# Substitutions in an antibody Fv designed against ribosomal protein bS6

The starting design was an antibody Fv modelled against a largely helical face of bS6, a protein of the bacterial small ribosomal subunit.

Target: MKIYETTIIFDPGLEEARINDEVERLSQSIGAAGGEVIEVQRWGKRKLAYNIRKRRDGTYIHIKHKSPPELIGEMDRRFRLNESVLRHLTVLAAKESPRTAEEPGRVAETAAAGAETASTRREIHEP

Starting design: VH: QVQLVQSGAEVKKPGASVKVSCKAFGYTFTKYAIHWVRQAPGQGLEWVGWIEPNYGRTNYAQKFQGRVTMTRDTSISTAYMELSRLRSDDTAVYYCARDRFLLGGFDIWGQGTMVTVSS VL: DIQMTQSPSSVSASVGDRVTIACRASESISKFLNWYQQRPGKAPQLLIYAASSLHSGVPSRFSGSGSGTDFTLTINSLQPEDFATYYCQQNGSRRLTFGGGTKLEIK

Residues are numbered sequentially along each chain, not by an antibody convention. At the centre of the interface, VH Leu102 in CDR-H3 lay between two target helices, one carrying Leu26 and Ser29, the other Glu74, Met75 and Arg78. CDR-H2 covered target Gln28, Gly31 and Ala32. CDR-L1 met target Arg18 and the stretch from Leu81 to Glu83, while the CDR-L3 backbone hydrogen-bonded to target Arg25. All structures and substitution effects came from computational prediction, not measurement.

1. VH Lys31→Asn, in CDR-H1, ranked far lower than the starting design. The lysine had only grazed target Ala32, Ala33 and Glu70, yet the variant could not be placed reliably. A lost attraction to target Glu70 may have contributed, but such slight contacts do not explain so large an effect.

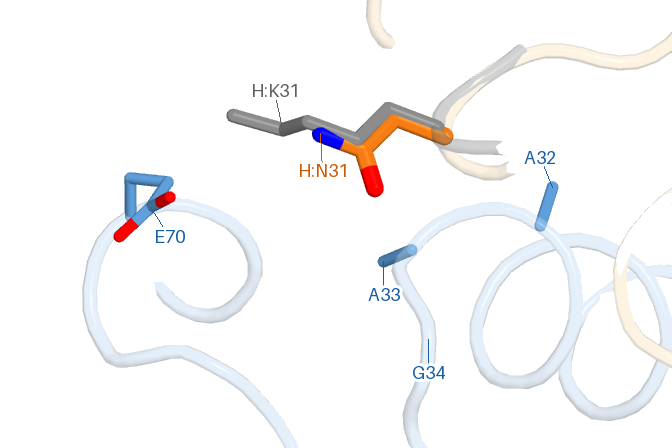
VH Lys31→Asn overlaid on the earlier pose, with the old side chain gray, the new one orange, and target Ala32, Ala33 and Glu70 blue. Each close-up shows one of several predicted models, with close polar atoms joined by dashes; only those that persist from model to model count as bonds in the text.

2. VH Trp50→Leu, in CDR-H2, was predicted to diminish binding. Tryptophan had rested against target Gln28; with leucine, the Fv adopted a different pose, in which this residue met target Tyr50. The broad indole ring probably supported the original arrangement in a way the smaller side chain could not.

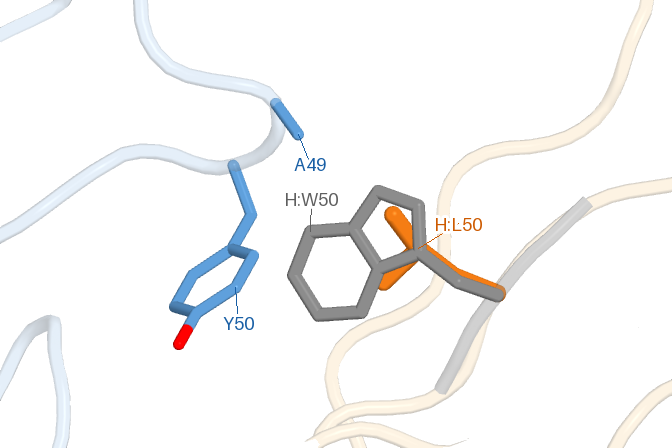
VH Trp50→Leu near target Ala49 and Tyr50, with the old binder overlaid on the new pose.

3. With VL Glu27→Gln, in CDR-L1, predicted binding was greatly reduced. Glutamate had formed a salt bridge with target Arg18, and no dependable pose emerged without it. Because glutamine is similar in size but neutral, the negative charge was the likely requirement.

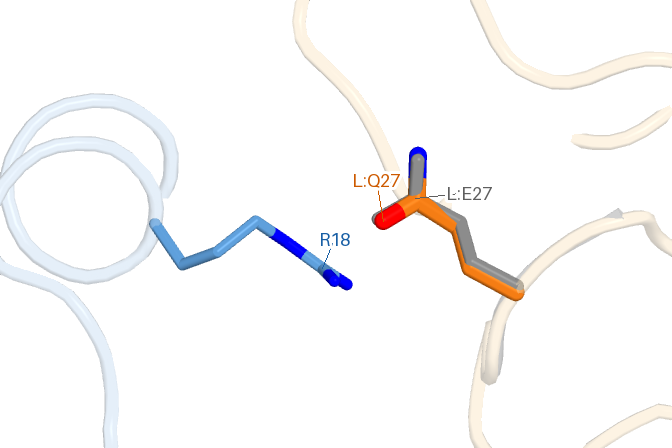
VL Glu27→Gln beside target Arg18, overlaid on the earlier pose.

4. VH Phe101→Arg, in CDR-H3, made the modelled interaction much weaker. The ring had lain against target Ala33, whereas the arginine variant had no well-defined placement. A flexible, charged group was presumably a poor replacement for a flat, nonpolar surface.

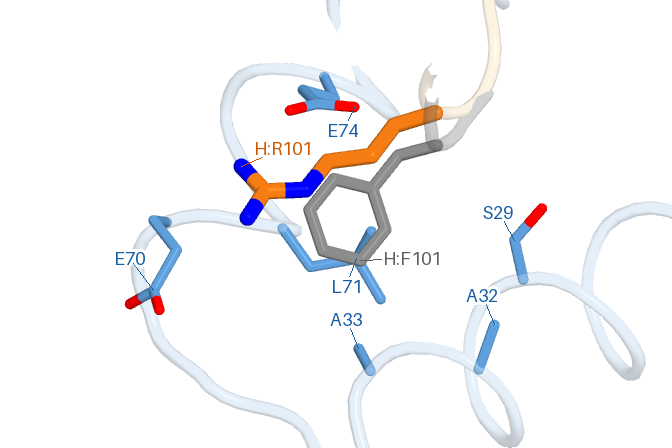
VH Phe101→Arg on the earlier pose, near target Ser29, Ala32, Ala33 and Glu74.

5. VH Arg57→His, in CDR-H2, ranked far lower, leaving the starting design as the best so far. Arginine had made only marginal contact with target Ser27, which does not account for the variant's uncertain pose. Its reach or positive charge may have mattered, since histidine is shorter and mostly neutral.

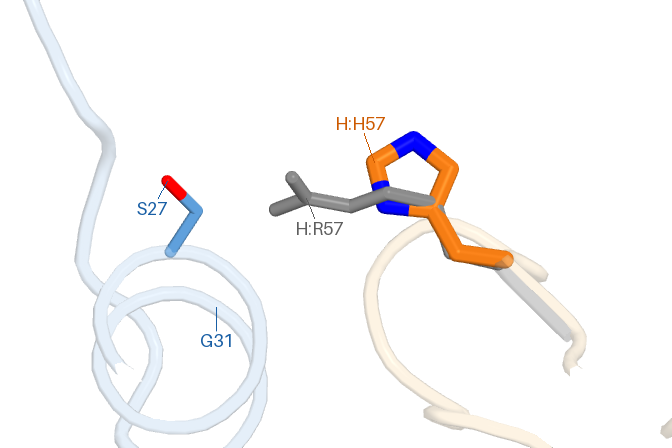
VH Arg57→His on the earlier pose, with target Ser27 and Gly31.

6. VL Leu96→Thr, in CDR-L3, improved predicted binding and was carried forward. Leucine had brushed target Arg25, and threonine made no persistent target contact. Elsewhere, VH Phe101 gained packing against target Gln28 and VH Leu102 against target Arg25, while CDR-H2 lost some packing on target Gly31 and Gly35. The benefit therefore seemed indirect: a smaller residue may have let CDR-H3 settle against the helix.

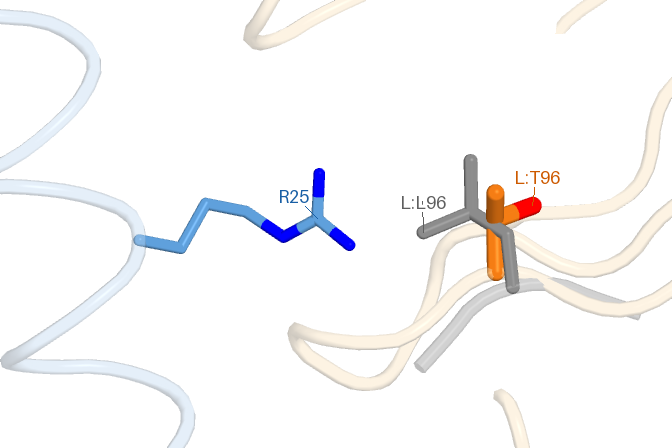
VL Leu96→Thr beside target Arg25.

7. The VH Leu102→Arg variant was expected to be a much weaker binder than the best design so far. Leucine had nestled among target Arg25, Ser29, Glu74, Met75 and Arg78, its backbone hydrogen-bonding to the last of these. The variant found no convincing pose, plausibly because a long cation fitted badly between two target arginines.

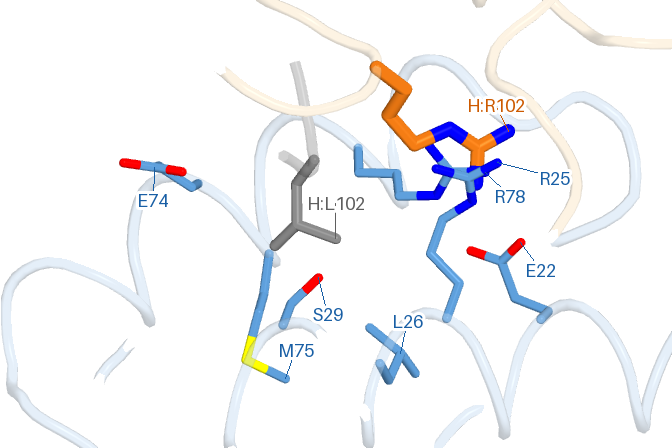
VH Leu102→Arg on the earlier pose, among target Arg25, Ser29, Glu74, Met75 and Arg78.

8. VH Leu102→Ile also ranked far lower. Although isoleucine retains leucine's size and hydrophobicity, the packing between the target helices gave way to an uncertain placement. This suggested a requirement for shape, as isoleucine branches one carbon nearer the backbone.

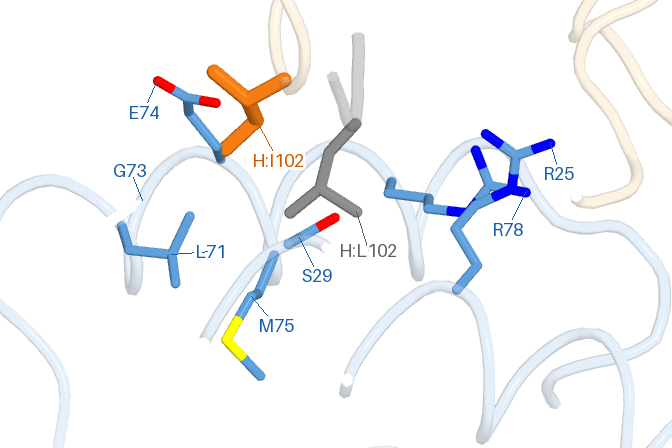
VH Leu102→Ile on the earlier pose, among target Arg25, Ser29, Leu71, Met75 and Arg78.

9. VH Glu52→Leu, in CDR-H2, was predicted to boost binding and joined VL Thr96 in the best design so far. Glutamate had packed against target Ala32; leucine lay against target Gln28. VH Arg57 gained a salt bridge with target Glu24, and VH Phe101 exchanged contact with target Ala32 for packing and a backbone hydrogen bond with target Arg25. A nonpolar side chain probably cost less to bury against the helix than a carboxylate.

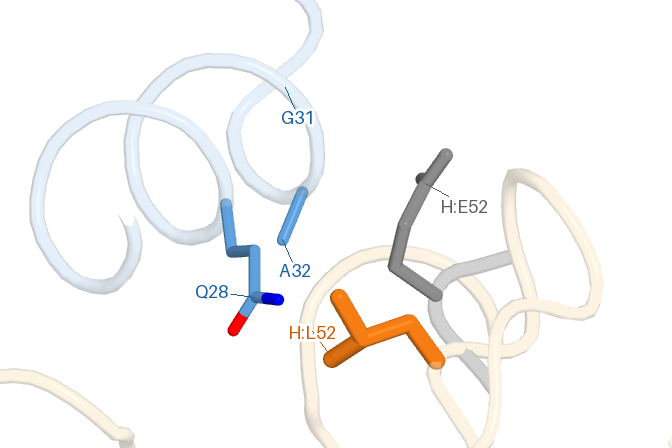
VH Glu52→Leu with target Gln28, Gly31 and Ala32.

10. VL Gly92→Glu, in CDR-L3, left predicted binding essentially unchanged and was not kept. Glycine had scarcely touched target Arg25. Glutamate hydrogen-bonded to it through the backbone and formed a salt bridge with target Arg18, while VL Arg94 gained packing on target Glu24. The cost of desolvating and ordering the glutamate may have offset these additions.

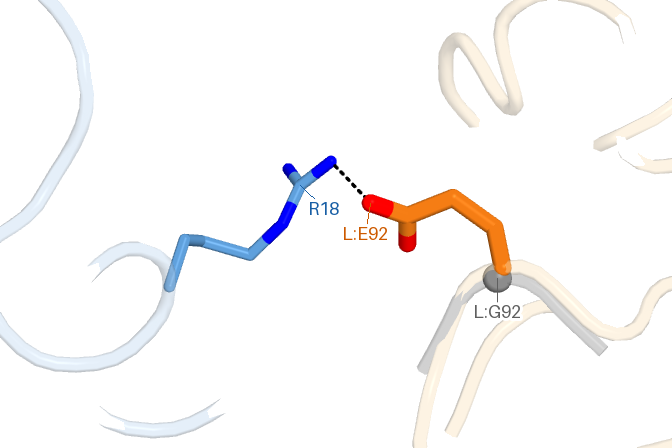
VL Gly92→Glu beside target Arg18.

11. After VL Ser28→Tyr, in CDR-L1, the modelled interaction became much weaker. Serine had hydrogen-bonded to target Glu83 and, through its backbone, to target Arg18. The variant lacked a reliable pose, perhaps because the bulky ring kept the loop from approaching closely.

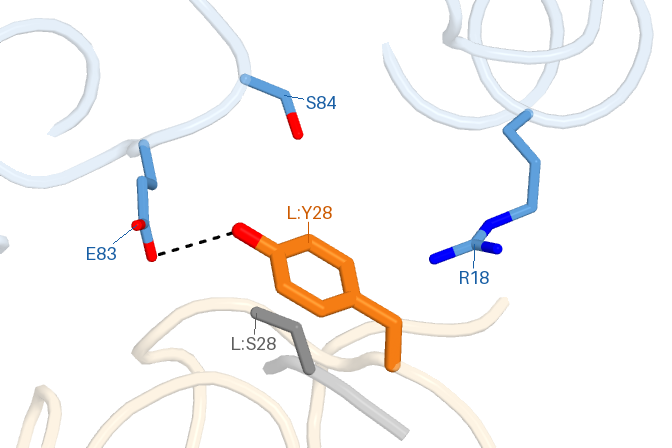
VL Ser28→Tyr with target Arg18, Glu83 and Ser84.

12. VH Leu102→Val sharply reduced predicted binding. Leucine had occupied its site between the helices, now touching target Leu71 as well, but the valine variant could not be positioned with confidence. Valine is shorter and, like isoleucine, β-branched. Together, the three replacements suggested that this site favored leucine's combination of reach, shape and nonpolar character.

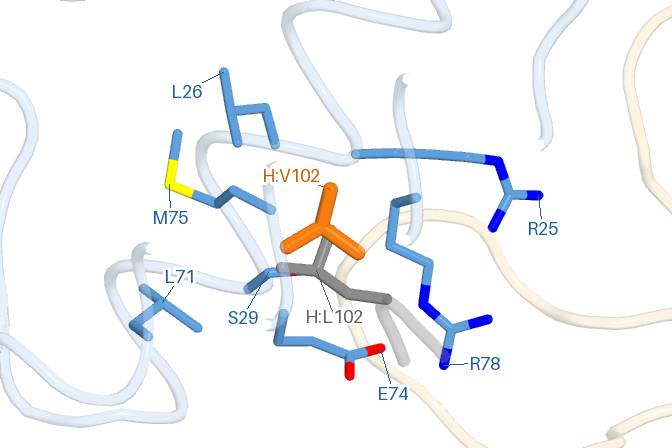
VH Leu102→Val among target Arg25, Leu26, Ser29, Leu71, Met75 and Arg78.

13. VL Arg94→Leu, in CDR-L3, ranked higher and was retained alongside VH Leu52 and VL Thr96. Arginine had only skimmed target Asp21. Leucine packed against target Asp21, Glu24 and Arg25, and its backbone hydrogen-bonded to that aspartate. Charged residues also present methylene groups, and leucine probably covered these while removing a positive charge near target Arg25.

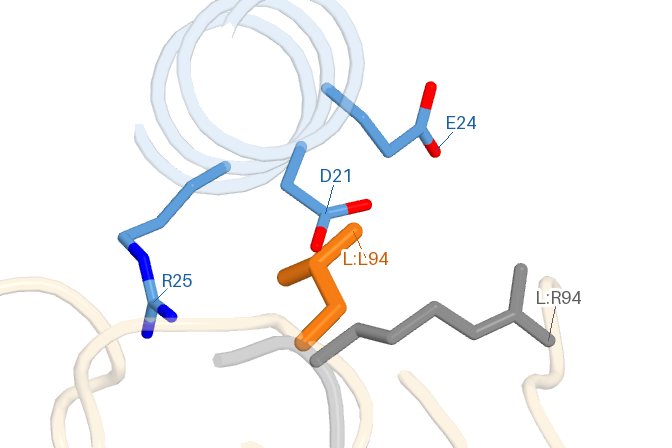
VL Arg94→Leu with target Asp21, Glu24 and Arg25.

14. VH Phe101→Glu was expected to give a far weaker binder. Phenylalanine had packed against target Arg25 and Gln28, with a backbone hydrogen bond to the former. Glutamate instead formed salt bridges with target Arg25 and Arg78 and touched target Ser29. The pose shifted: CDR-H1 gained contacts, but VH Asn54 and Tyr55 lost theirs with target Gly31, and VH Arg100 lost its salt bridge to target Glu74. As with arginine at this position, charge apparently could not replace the ring's packing.

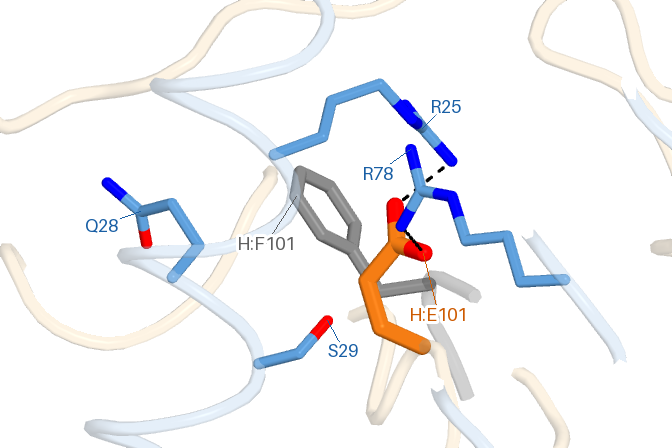
VH Phe101→Glu with target Arg25, Gln28, Ser29 and Arg78.

15. VL Gly92→Asn ranked about level with the best design so far and was not adopted. Glycine had lightly touched target Arg18, Glu22, Arg25 and Arg78. Asparagine made a backbone hydrogen bond to target Arg25, but VL Ser28 lost its own to target Arg18, possibly an even exchange.

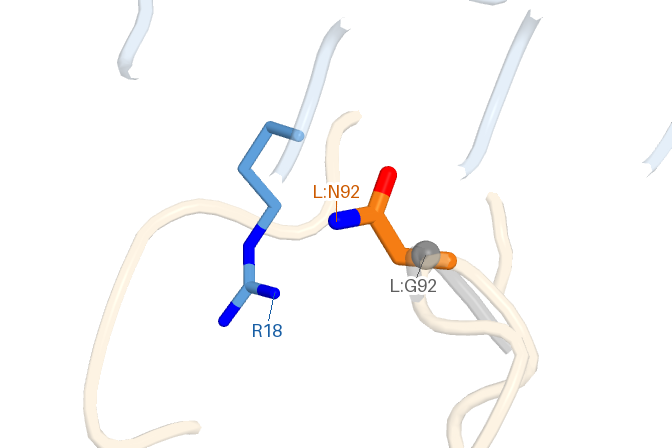
VL Gly92→Asn beside target Arg18.

The best design overall came from trial 13 and carried VH Glu52→Leu/VL Arg94→Leu/VL Leu96→Thr. It ranked far higher than the starting design, and its interface was predicted with confidence.

Final design: VH: QVQLVQSGAEVKKPGASVKVSCKAFGYTFTKYAIHWVRQAPGQGLEWVGWILPNYGRTNYAQKFQGRVTMTRDTSISTAYMELSRLRSDDTAVYYCARDRFLLGGFDIWGQGTMVTVSS VL: DIQMTQSPSSVSASVGDRVTIACRASESISKFLNWYQQRPGKAPQLLIYAASSLHSGVPSRFSGSGSGTDFTLTINSLQPEDFATYYCQQNGSLRTTFGGGTKLEIK

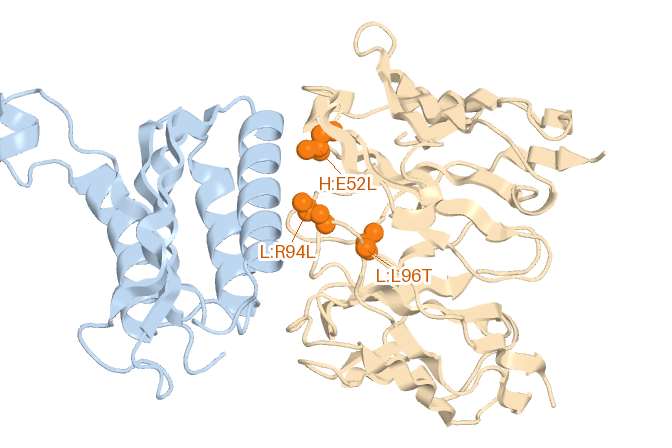
The final complex, with the target pale blue, the Fv pale orange, and the side chains that differ from the start as orange spheres.

Against this face of bS6, the predictions favor a nonpolar CDR-H3 core, with leucine at VH 102 between the helices and phenylalanine at VH 101 against target Arg25 and Gln28. They favor further leucines at VH 52 and VL 94 along the helix bearing target Asp21 to Gln28, and threonine over leucine at VL 96, just off the interface. At the edges, they prefer an acidic VL 27 facing target Arg18, a small polar VL 28, and arginine at VH 57 within reach of target Glu24. VH Lys31 and Trp50 also appear worth keeping, although each was tested only once, while VL 92 tolerates glutamate or asparagine without benefit. The predictions argue against charge at VH 101, arginine or β-branching at VH 102, a bulky ring at VL 28, and trading central packing for extra salt bridges.